# Designing an antibody Fv against guanylate kinase

The target is guanylate kinase from Actinomycetota: MGSSTAKPVFVITGTSGEGKSTLARRLVERMPELQLAVSATTRPQRPGEVDGRDYWFISEDEFDRRLGEDDFLEWVELPWGPGYRSGTLLSEIERIRGKGRAPLLEIETTGALAVHDRVPGAVTIFVTAPSREELEKRLRSRATENEGEIEERLDAAEQQLELESAFDHRIVNDDFERAFSELEEIVRGDLECAGTIPARDPSTR

The starting binder, with heavy (HC) and light (LC) chains each numbered sequentially: VH: EVQLVQSGAEVKKPGASVKVSCKASGYTFTRHDIHWVRQAPGQGLEWMGRINPEYDVTNYAQKFQGRVTMTRDTSISTAYMELSRLRSDDTAVYYCARELQAYWGQGTLVTVSS VL: QSVLTQPPSVSEAPRQRVTISCSGSSSNFEDIDMHWYQQLPGKAPKLLIYYNDERLAGVSDRFSGSKSGTSASLAISGLQSEDEADYYCAAEIDDNINVVFGGGTKLTVL

Modelled complex:
């Protein structure tokens, strides 16, 4: 029943090229308590894509209808096309929860912030590259770069850290297996707190 | 009607910064990303980044990370692109665009010379 | 050194057909859609084709797009002098976070 302890929503987001899709797929393979949410989109289905697996391919009129019914958890307009849109339906969240599973969203940063604002208790996880501290150590140890180039790289790292601070957890994908273990621990811990899975025996760590 | 009107041309010295504005009208400003694209004289288009005005979320092309800052003021429906530590190869026309679709600003020429 | 490679220029006679290619640098581009822009001299870019082969409303049916594997093509039939422009392909990469443009192709109508 839809109790006050409804299964938590997890969001994986991040910036370019950090393997978040691969982390998300492996997580749902390892944790049957999770299910990856399928986004809805109004863009045309590509050859090889499967409706209901890759996306829920819906019409612009259907998107508008559901938007008017407040059935979108988050949505964005795509940069190309006549105004194509994509988003996560609340009915998709309900569908996954109806199977006794916790929804996992793998979405871009704008959508992740919308979920954070709109879903109390949503767990947001930002996947990123190695930290500013590690970059700074490497740059200073090389001593041969000019001060301007070092300053640019440090400013880039600071811009990234500010974005990351908006999310509940940060994972550095420095080593895939290490990052995955950290991700799994975060998700498992929150599932245990929500009563979705039994708390682990402290003696096994 | 949807319009994006950019600030006027700028002449800057190396090492300085420039801030280009893009005033939007004719639509709900917070519902669409603003993209910034530049074009050096005689060269191709180069995507610099985007900003979501509702959440103030930015994504920058790696080349510009650390030198570019994209901001907005939702009270006046205006987006800004600031590029710091200018060098001569930053001389270009800078465009704002709503979603990279049909609506682009007129372009702002920034000249960096000593 | 764009990840999308276009020929620097093409030329063809009026009323003929020309194609402009755009090749992705890796096999990842097999699953990435291509978009096309026209830029007339002194003007902002104008979107023509999106998602490989969809034409923006108001764009002449003389323009068409296609994609095979990692390579996309823009075709222009019945060439007119007004078609002289620079043409760019574009795509989203890195999980639809970043945008890249091809190097551009200058079309000359002889």
């Amino acid at each position: 029943m839809g109790s006050s302890t409804a299964k938590p929503v997890f969001v994986i987001t991040g910036t370019s090229g950090e393997g978040k899709s691969t982390l998300a797929r492996r997580l749902v393979e390892r944790m049957p308590e999770l299910q990856l949410a399928v986004s809805a989109t109004t863009r045309p289905q590509r050859p090889g894509e499967v409706d209901g697996r890759d996306y829920w391919f819906i019409s612009e009129d259907e998107f508008d209808r559901r938007l008017g019914e407040d059935d979108f958890l988050e949505w964005v307009e795509l940069p190309w096309g006549p105004g194509y849109r994509s988003g996560t339906l609340l009915s998709e969240i309900e569908r996954i929860r109806g199977k006794g599973r916790a929804p996992l969203l793998e979405i871009e940063t704008t959508g992740a912030l919308a979920v954070h604002d709109r879903v109390p208790g949503a767990v947001t996880i930002f996947v990123t590259a190695p930290s500013r501290e590690e970059l700074e150590k490497r740059l200073r140890s090389r001593a041969t770069e000019n001060e301007g180039e070092i300053e640019e790289r440090l400013d880039a790292a600071e811009q990234q850290l500010e974005l990351e601070s908006a999310f509940d957890h940060r994972i550095v994908n420095d080593d895939f297996e290490r990052a995955f273990s950290e991700l799994e621990e975060i998700v498992r811990g929150d599932l245990e707190c929500a009563g979705t899975i039994p708390a682990r025996d402290p003696s096994t760590r | 009607e949807v319009q994006l009107v950019q600030s006027g041309a700028e002449v800057k010295k190396p090492g300085a910064s420039v801030k280009v504005s893009c005033k939007a009208s004719g639509y709900t400003f917070t519902r669409h990303d603003i993209h910034w694209v530049r074009q050096a004289p005689g060269q191709g288009l180069e995507w610099m980044g985007r900003i979501n005005p509702e959440y103030d979320v930015t994504n920058y092309a790696q080349k510009f990370q650390g030198r570019v800052t994209m901001t907005r003021d939702t009270s006046i429906s205006t987006a800004y692109m600031e590029l710091s530590r200018l060098r001569s190869d930053d001389t270009a026309v800078y465009y704002c665009a709503r979603e990279l679709q049909a609506y682009w600003g007129q372009g702002t020429l920034v000249t960096v010379s000593s | 050194q764009s990840v999308l490679t276009q020929p620097p220029s093409v030329s063809e006679a009026p009323r003929q057909r020309v194609t402009i290619s755009c090749s992705g640098s890796s096999s990842n581009f097999e699953d990435i859609d291509m978009h096309w822009y026209q830029q007339l001299p002194g003007k902002a870019p104008k979107l023509l084709i999106y998602y490989n082969d969809e034409r923006l409303a108001g764009v002449s049916d003389r323009f068409s797009g296609s994609k095979s594997g990692t390579s996309a093509s823009l075709a222009i039939s019945g060439l007119q002098s007004e078609d002289e422009a620079d043409y760019y392909c574009a795509a989203e990469i890195d999980d639809n976070i970043n945008v890249v443009f091809g190097g551009g192709t200058k079309l000359t109508v002889l």

Every structure and every effect on binding described here comes from computational prediction, not laboratory measurement.

## Candidate 1

Are HC Y55P and LC D95N predicted to weaken the interaction? Yes, severely, and the starting design remains the parent sequence. In the parent, HC Tyr55 in CDR-H2 lies against the target's helical Leu113 and Ala114, while LC Asp95 in CDR-L3 forms a salt bridge with target Lys20. The swaps remove an aromatic ring and a charge, and proline constrains the backbone. The variant has no reliable pose, so the cause stays uncertain.

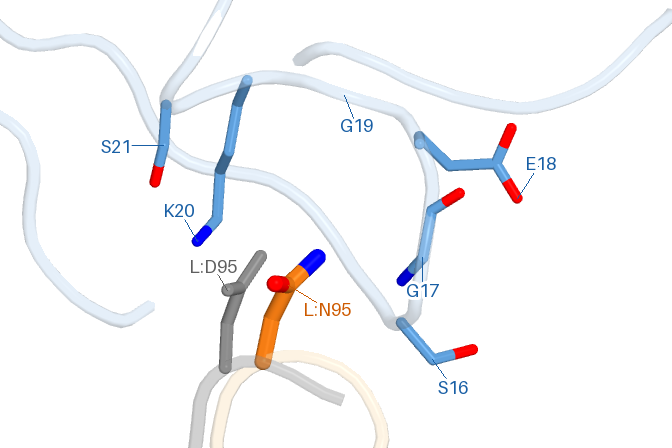
LC D95N, with the variant overlaid on the parent's pose, shows the old side chain in gray, the new in orange and target Ser16 to Ser21 in blue. Only one of the repeated predictions is pictured each time, with dashes for its possible hydrogen bonds; the description keeps to bonds found in a majority of the models.

## Candidate 2

Is predicted binding better after HC E99G and LC A91S, or not? Better, yes, and this becomes the parent sequence. HC Glu99 in CDR-H3 presses against target Glu77 and Pro79, putting like charges together. Glycine probably relieves that repulsion, and new backbone hydrogen bonds appear, from HC Asp33 to Glu77 and from HC Leu100 to Pro79. LC position 91 only grazes target Trp80 either way, though its contribution cannot be separated.

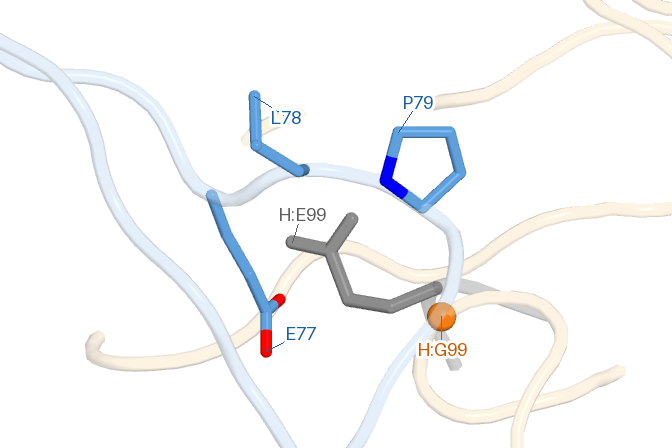
HC E99G is shown beside target Glu77, Leu78 and Pro79.

## Candidate 3

Is the HC Q101V, LC N52W variant predicted to bind less well than the parent? Yes, weaker binding is predicted, so it is dropped. HC Gln101 in CDR-H3 hydrogen-bonds to target Glu77 and the backbone of Leu78 and Pro79. Valine cannot make those side-chain bonds and merely brushes Pro79 and Gly81. LC position 52 in CDR-L2 makes no lasting target contact as asparagine or tryptophan. Either swap could be responsible.

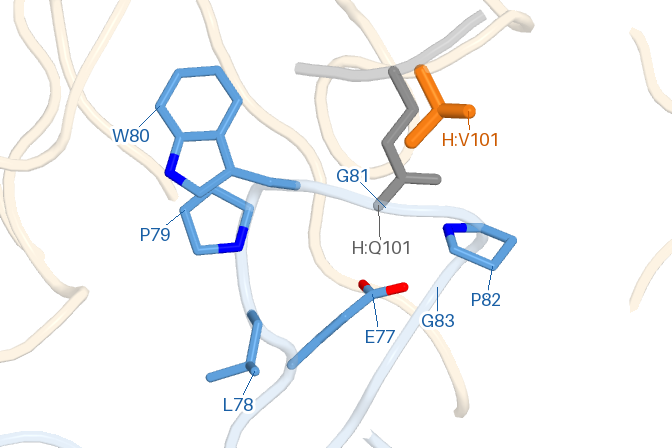
HC Q101V is shown with target Glu77 to Gly83.

## Candidate 4

Should you prioritize LC D94S with LC I97P? There is no particular reason to: predicted binding is about the same, and the parent stays. In CDR-L3, LC Asp94 rests on target Ser16, which serine hardly reaches. LC position 97 trades a faint touch on target Pro79 for one on Ser16. The Lys20 salt bridge goes, while HC Tyr55 gains a hydrogen bond to target Trp75, so the changes may offset each other.

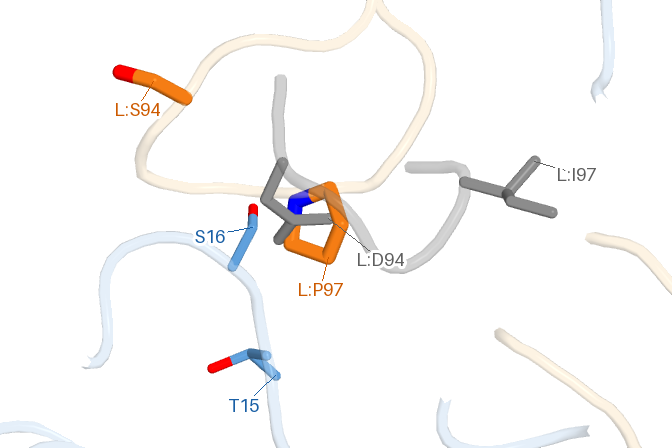
LC I97P and D94S are shown near target Thr15 and Ser16, with the parent overlaid on the new pose.

## Candidate 5

Do HC N52T and HC Q101G weaken the modelled interaction? No, it tightens, and both swaps are carried forward. HC Thr52 in CDR-H2 sits against target Thr110, as asparagine does. HC Gly101 gives up the glutamine's hydrogen bonds, so their loss alone is unlikely to explain candidate 3. Elsewhere, HC Arg31 pairs with target Asp64, HC Glu54 meets Trp75, and HC Tyr55 bonds to the Trp75 backbone. A more flexible CDR-H3 may let the binder settle differently.

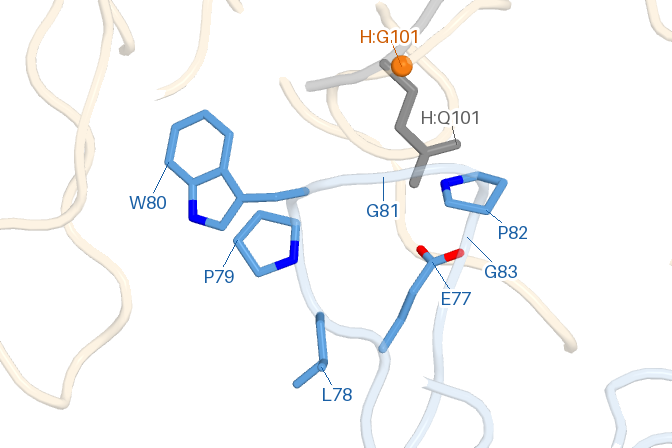
HC Q101G is shown with target Glu77 to Gly83.

## Candidate 6

Do HC G99Y and LC D95Q improve predicted binding, or not? They do not. It is far worse, and the parent stays. HC Tyr99 spreads across target Glu77, Pro79, Pro82 and Gly83, and LC Gln95 hydrogen-bonds to target Lys20, where aspartate has been only loosely engaged. Yet HC Arg31's salt bridge and HC Glu54's contact with Trp75 disappear. A bulky ring at HC position 99 may crowd the target loop despite touching more of it.

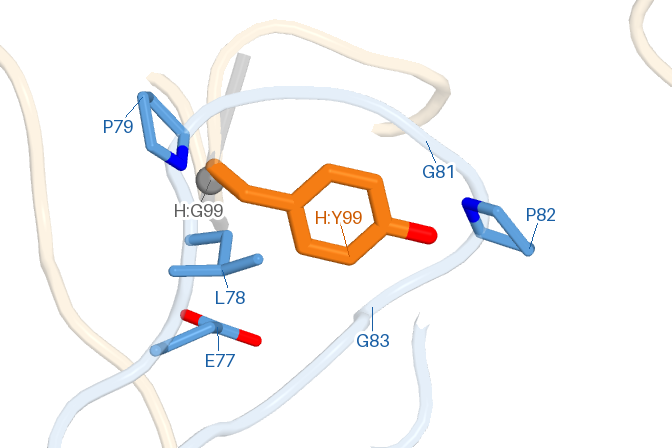
HC G99Y is shown with target Glu77 to Pro79 and Gly81 to Gly83.

## Candidate 7

Is the variant with HC L100D, HC G101F and LC E92T expected to bind less well? No, comparable binding is expected, and the parent is kept. HC Leu100 covers target Pro79 and Trp80, whereas aspartate instead bonds to Glu77 through its own backbone. HC Phe101 takes over the Pro79 and Trp80 surface, perhaps making up for the lost hydrophobic contact. LC position 92 in CDR-L3 meets Trp80 as either glutamate or threonine.

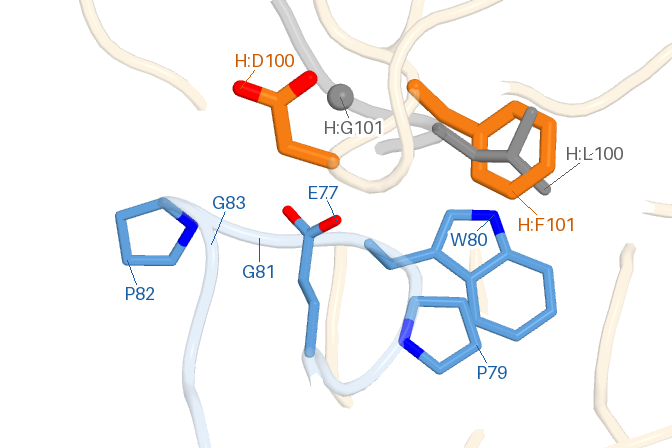
HC L100D and G101F are shown with target Glu77 and Pro79 to Gly83.

## Candidate 8

Should you prioritize HC E54Y, HC G101F and LC I32Y? Yes, predicted binding rises, and this becomes the parent sequence. With HC Leu100 in place, HC Phe101 lies against target Gly81 and Pro82, whose exposed backbone and proline ring suit an aromatic face. HC position 54 in CDR-H2 leaves target Trp75 and just reaches Arg118, while LC position 32 in CDR-L1 stays off the target. LC Tyr37 also gains a hydrogen bond to Trp80. The phenylalanine is a plausible contributor, but is not tested alone.

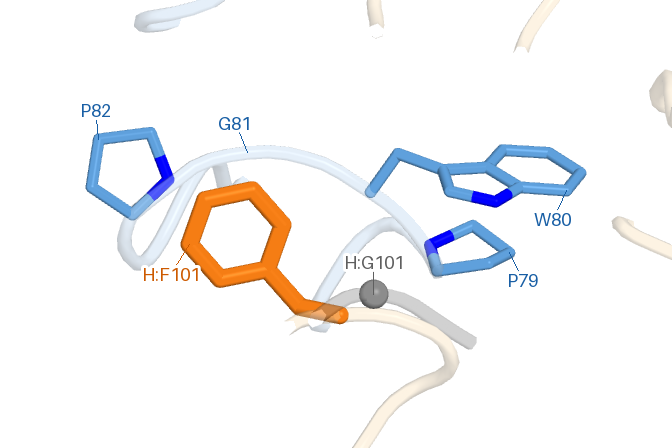
HC G101F is shown with target Pro79 to Pro82.

## Candidate 9

Are LC Y51F and LC N96Y predicted to weaken the interaction? Yes, greatly, so neither is kept. LC Phe51 in CDR-L2 preserves the tyrosine's packing against target Arg43, Trp80 and Tyr84. LC Asn96 in CDR-L3, however, hydrogen-bonds to target Ser16 and the backbone of Gly14 and Thr109, while tyrosine there only skims Pro79. Losing a compact amide that can both donate and accept hydrogen bonds seems the likelier cause.

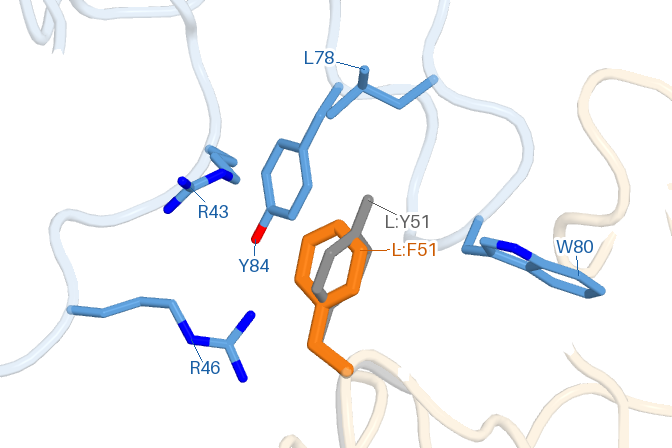
LC Y51F is shown among target Arg43, Arg46, Leu78, Trp80 and Tyr84, with the parent overlaid on the new pose.

## Candidate 10

Is computed binding better after HC D33H and LC Y32Q, or not? It is worse, and the parent stays. HC Asp33 in CDR-H1 sits near the like-charged target Glu77. Histidine removes that repulsion, keeps the backbone bond and adds contacts with Val76 and Glu77. LC position 32 still makes no steady contact. These local changes do not explain the decline, though LC Asp95 and Asn96 lose hydrogen bonds to target Ser16 and Gly14, respectively.

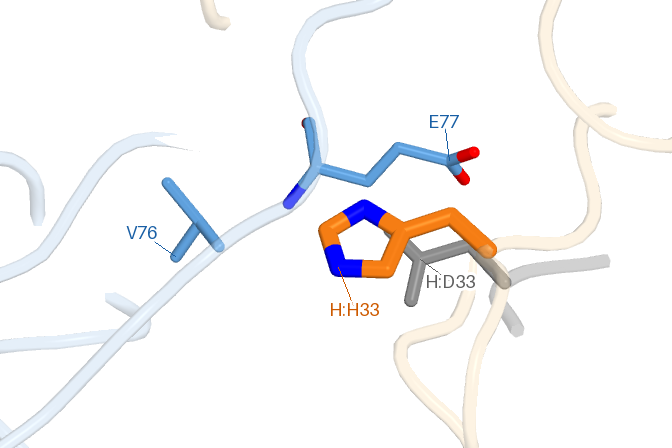
HC D33H is shown beside target Val76 and Glu77.

## Candidate 11

Is weaker binding predicted for HC Y55R with LC Y50R? Yes, predicted binding is much weaker, and the pair is dropped. HC Tyr55 packs against target Trp75, Ala114 and Arg118 and bonds to the Trp75 backbone. Arginine exchanges all this for contact and a salt bridge with Asp117. Framework LC Tyr50 covers target Gly81 and Pro82, whereas arginine bonds to the loop's backbone and leans on Trp80 and Tyr84. The new polar contacts apparently cannot replace the aromatic packing.

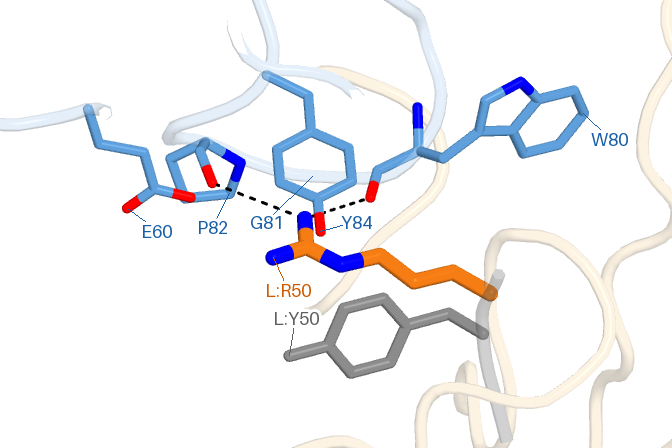
LC Y50R is shown with target Glu60, Trp80 to Pro82 and Tyr84.

## Candidate 12

Should you prioritize HC H35L with HC V57N? No, predicted binding falls sharply, so the parent stands. HC His35 in CDR-H1 rests against target Pro79, a contact leucine loses. HC Val57 in CDR-H2 covers target Thr110 and Leu113, while asparagine bonds to the Thr110 backbone instead, and nearby HC Asn59 loses its bond to Thr110. Both swaps give up packing, and this helix face probably prefers a nonpolar partner.

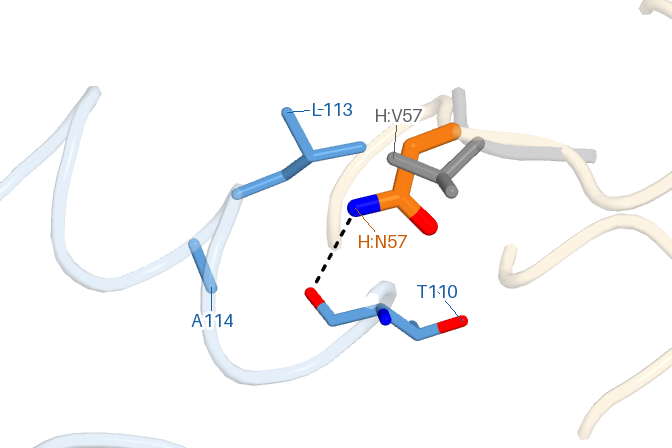
HC V57N is shown beside target Thr110, Leu113 and Ala114.

## Candidate 13

Do LC Y32H and LC A90D weaken the modelled interaction? Yes, by a large margin, and both are discarded. LC position 32 remains away from the target, and LC Ala90 in CDR-L3 has only a glancing contact with target Trp80 to lose, so direct contacts explain little. Aspartate may place a charge in a confined part of the antibody, unsettling its loops. HC Phe101 does lose touch with target Gly81.

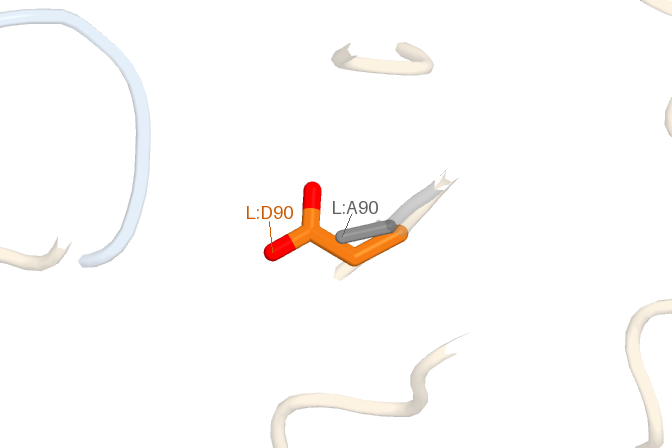
LC A90D is shown with the parent overlaid on the new pose and no target residue close enough to draw.

## Candidate 14

Is predicted binding better with HC R31Q, LC A90M and LC I97T, or not? It is far worse, and the parent stays. In the parent, HC Arg31 in CDR-H1 leans on target Leu67, and LC Ile97 nestles against Val76, Pro79 and Glu108. Threonine offers less hydrophobic surface, and methionine may be too large for LC Ala90's place. With no dependable pose for the variant, these explanations remain guesses.

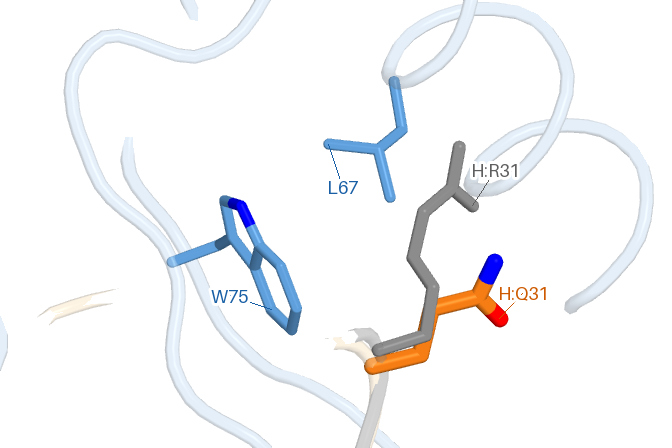
HC R31Q is shown near target Leu67 and Trp75, with the variant overlaid on the parent's pose.

## Candidate 15

Is the HC F101Y, LC D31S, LC Y32S variant expected to bind less well? Yes, weaker binding is expected, so it is set aside. HC Tyr101 keeps the ring's contacts and adds Gly83 and a hydrogen bond to Glu77 on the target. In CDR-L1, LC Ser31 loses a faint contact with target Arg46, and LC Ser32 makes none. HC His35 also slips off Pro79, and LC Tyr51 off Trp80, which may outweigh the added bond.

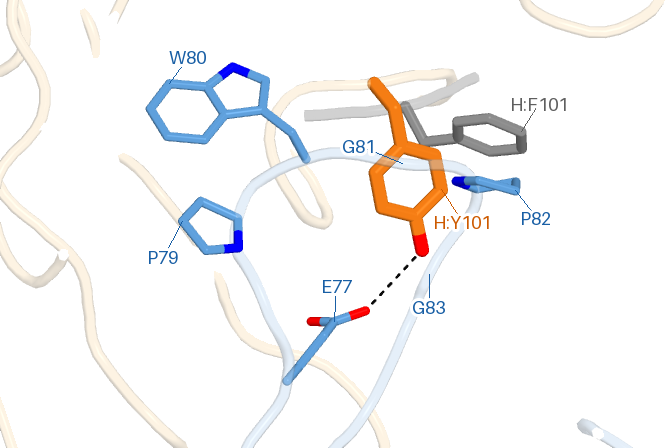
HC F101Y is shown with target Glu77 and Pro79 to Gly83.

## Candidate 16

Should you prioritize HC G99D with HC L100V? No, predicted binding drops steeply, and neither is kept. HC Asp99 brings a negative charge back beside target Glu77. HC Val100 still meets Pro79 and Trp80 but lacks the backbone hydrogen bonds made with leucine, and HC Phe101 leaves Gly81 and Pro82. Repulsion and a displaced CDR-H3 probably both contribute.

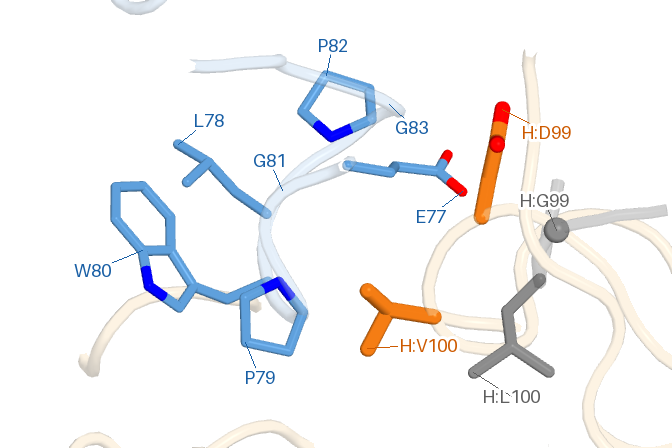
HC L100V and G99D are shown with target Glu77 to Gly83.

## What this target wants

Candidate 8 is the best design overall, with a confidently modelled interface and far better predicted binding than the start. It carries HC N52T, E54Y, E99G and Q101F, plus LC I32Y and A91S.

Its sequence is: VH: EVQLVQSGAEVKKPGASVKVSCKASGYTFTRHDIHWVRQAPGQGLEWMGRITPYYDVTNYAQKFQGRVTMTRDTSISTAYMELSRLRSDDTAVYYCARGLFAYWGQGTLVTVSS VL: QSVLTQPPSVSEAPRQRVTISCSGSSSNFEDYDMHWYQQLPGKAPKLLIYYNDERLAGVSDRFSGSKSGTSASLAISGLQSEDEADYYCASEIDDNINVVFGGGTKLTVL

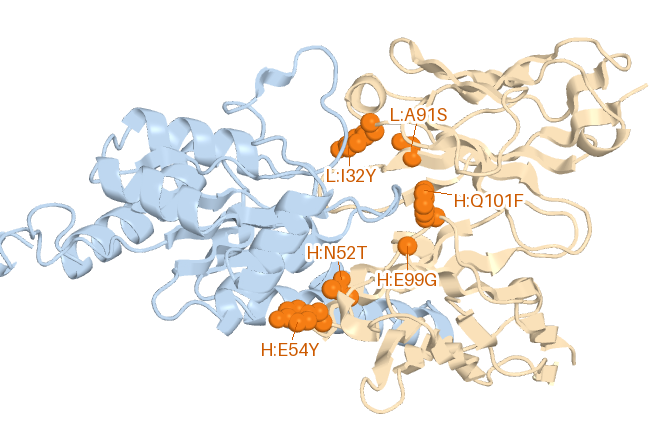
The whole final complex shows the target in pale blue, the binder in pale orange and the side chains that differ from the start as orange spheres.

Because swaps come in groups, each position's preference is an inference. The predictions favor enclosing the target's Pro79 to Pro82 loop with hydrophobic and aromatic side chains: HC His35, Leu100 and Phe101, and LC His35, Tyr50, Tyr51, Ile97 and Val99. They favor glycine at HC position 99, where acidic or bulky residues accompany poorer outcomes.

Against target Trp75 and the helix from Thr110 to Arg118, the favored partners are aromatic HC Tyr55 and nonpolar HC Val57. Near target Gly14, Ser16 and Lys20, they are small polar residues, notably LC Asn96 and Asp95. Further salt bridges, which no swap tests directly, complete the modelled interface: LC Asp33 with target Arg46, and HC framework Arg67, Arg85 and Arg87 with target Glu152 and Asp155.

The predictions argue against enlarging or charging LC Ala90, and no candidate that replaces LC Tyr32 fares better, even though it makes no steady contact. Above all, they discourage trading established packing for an extra hydrogen bond or salt bridge.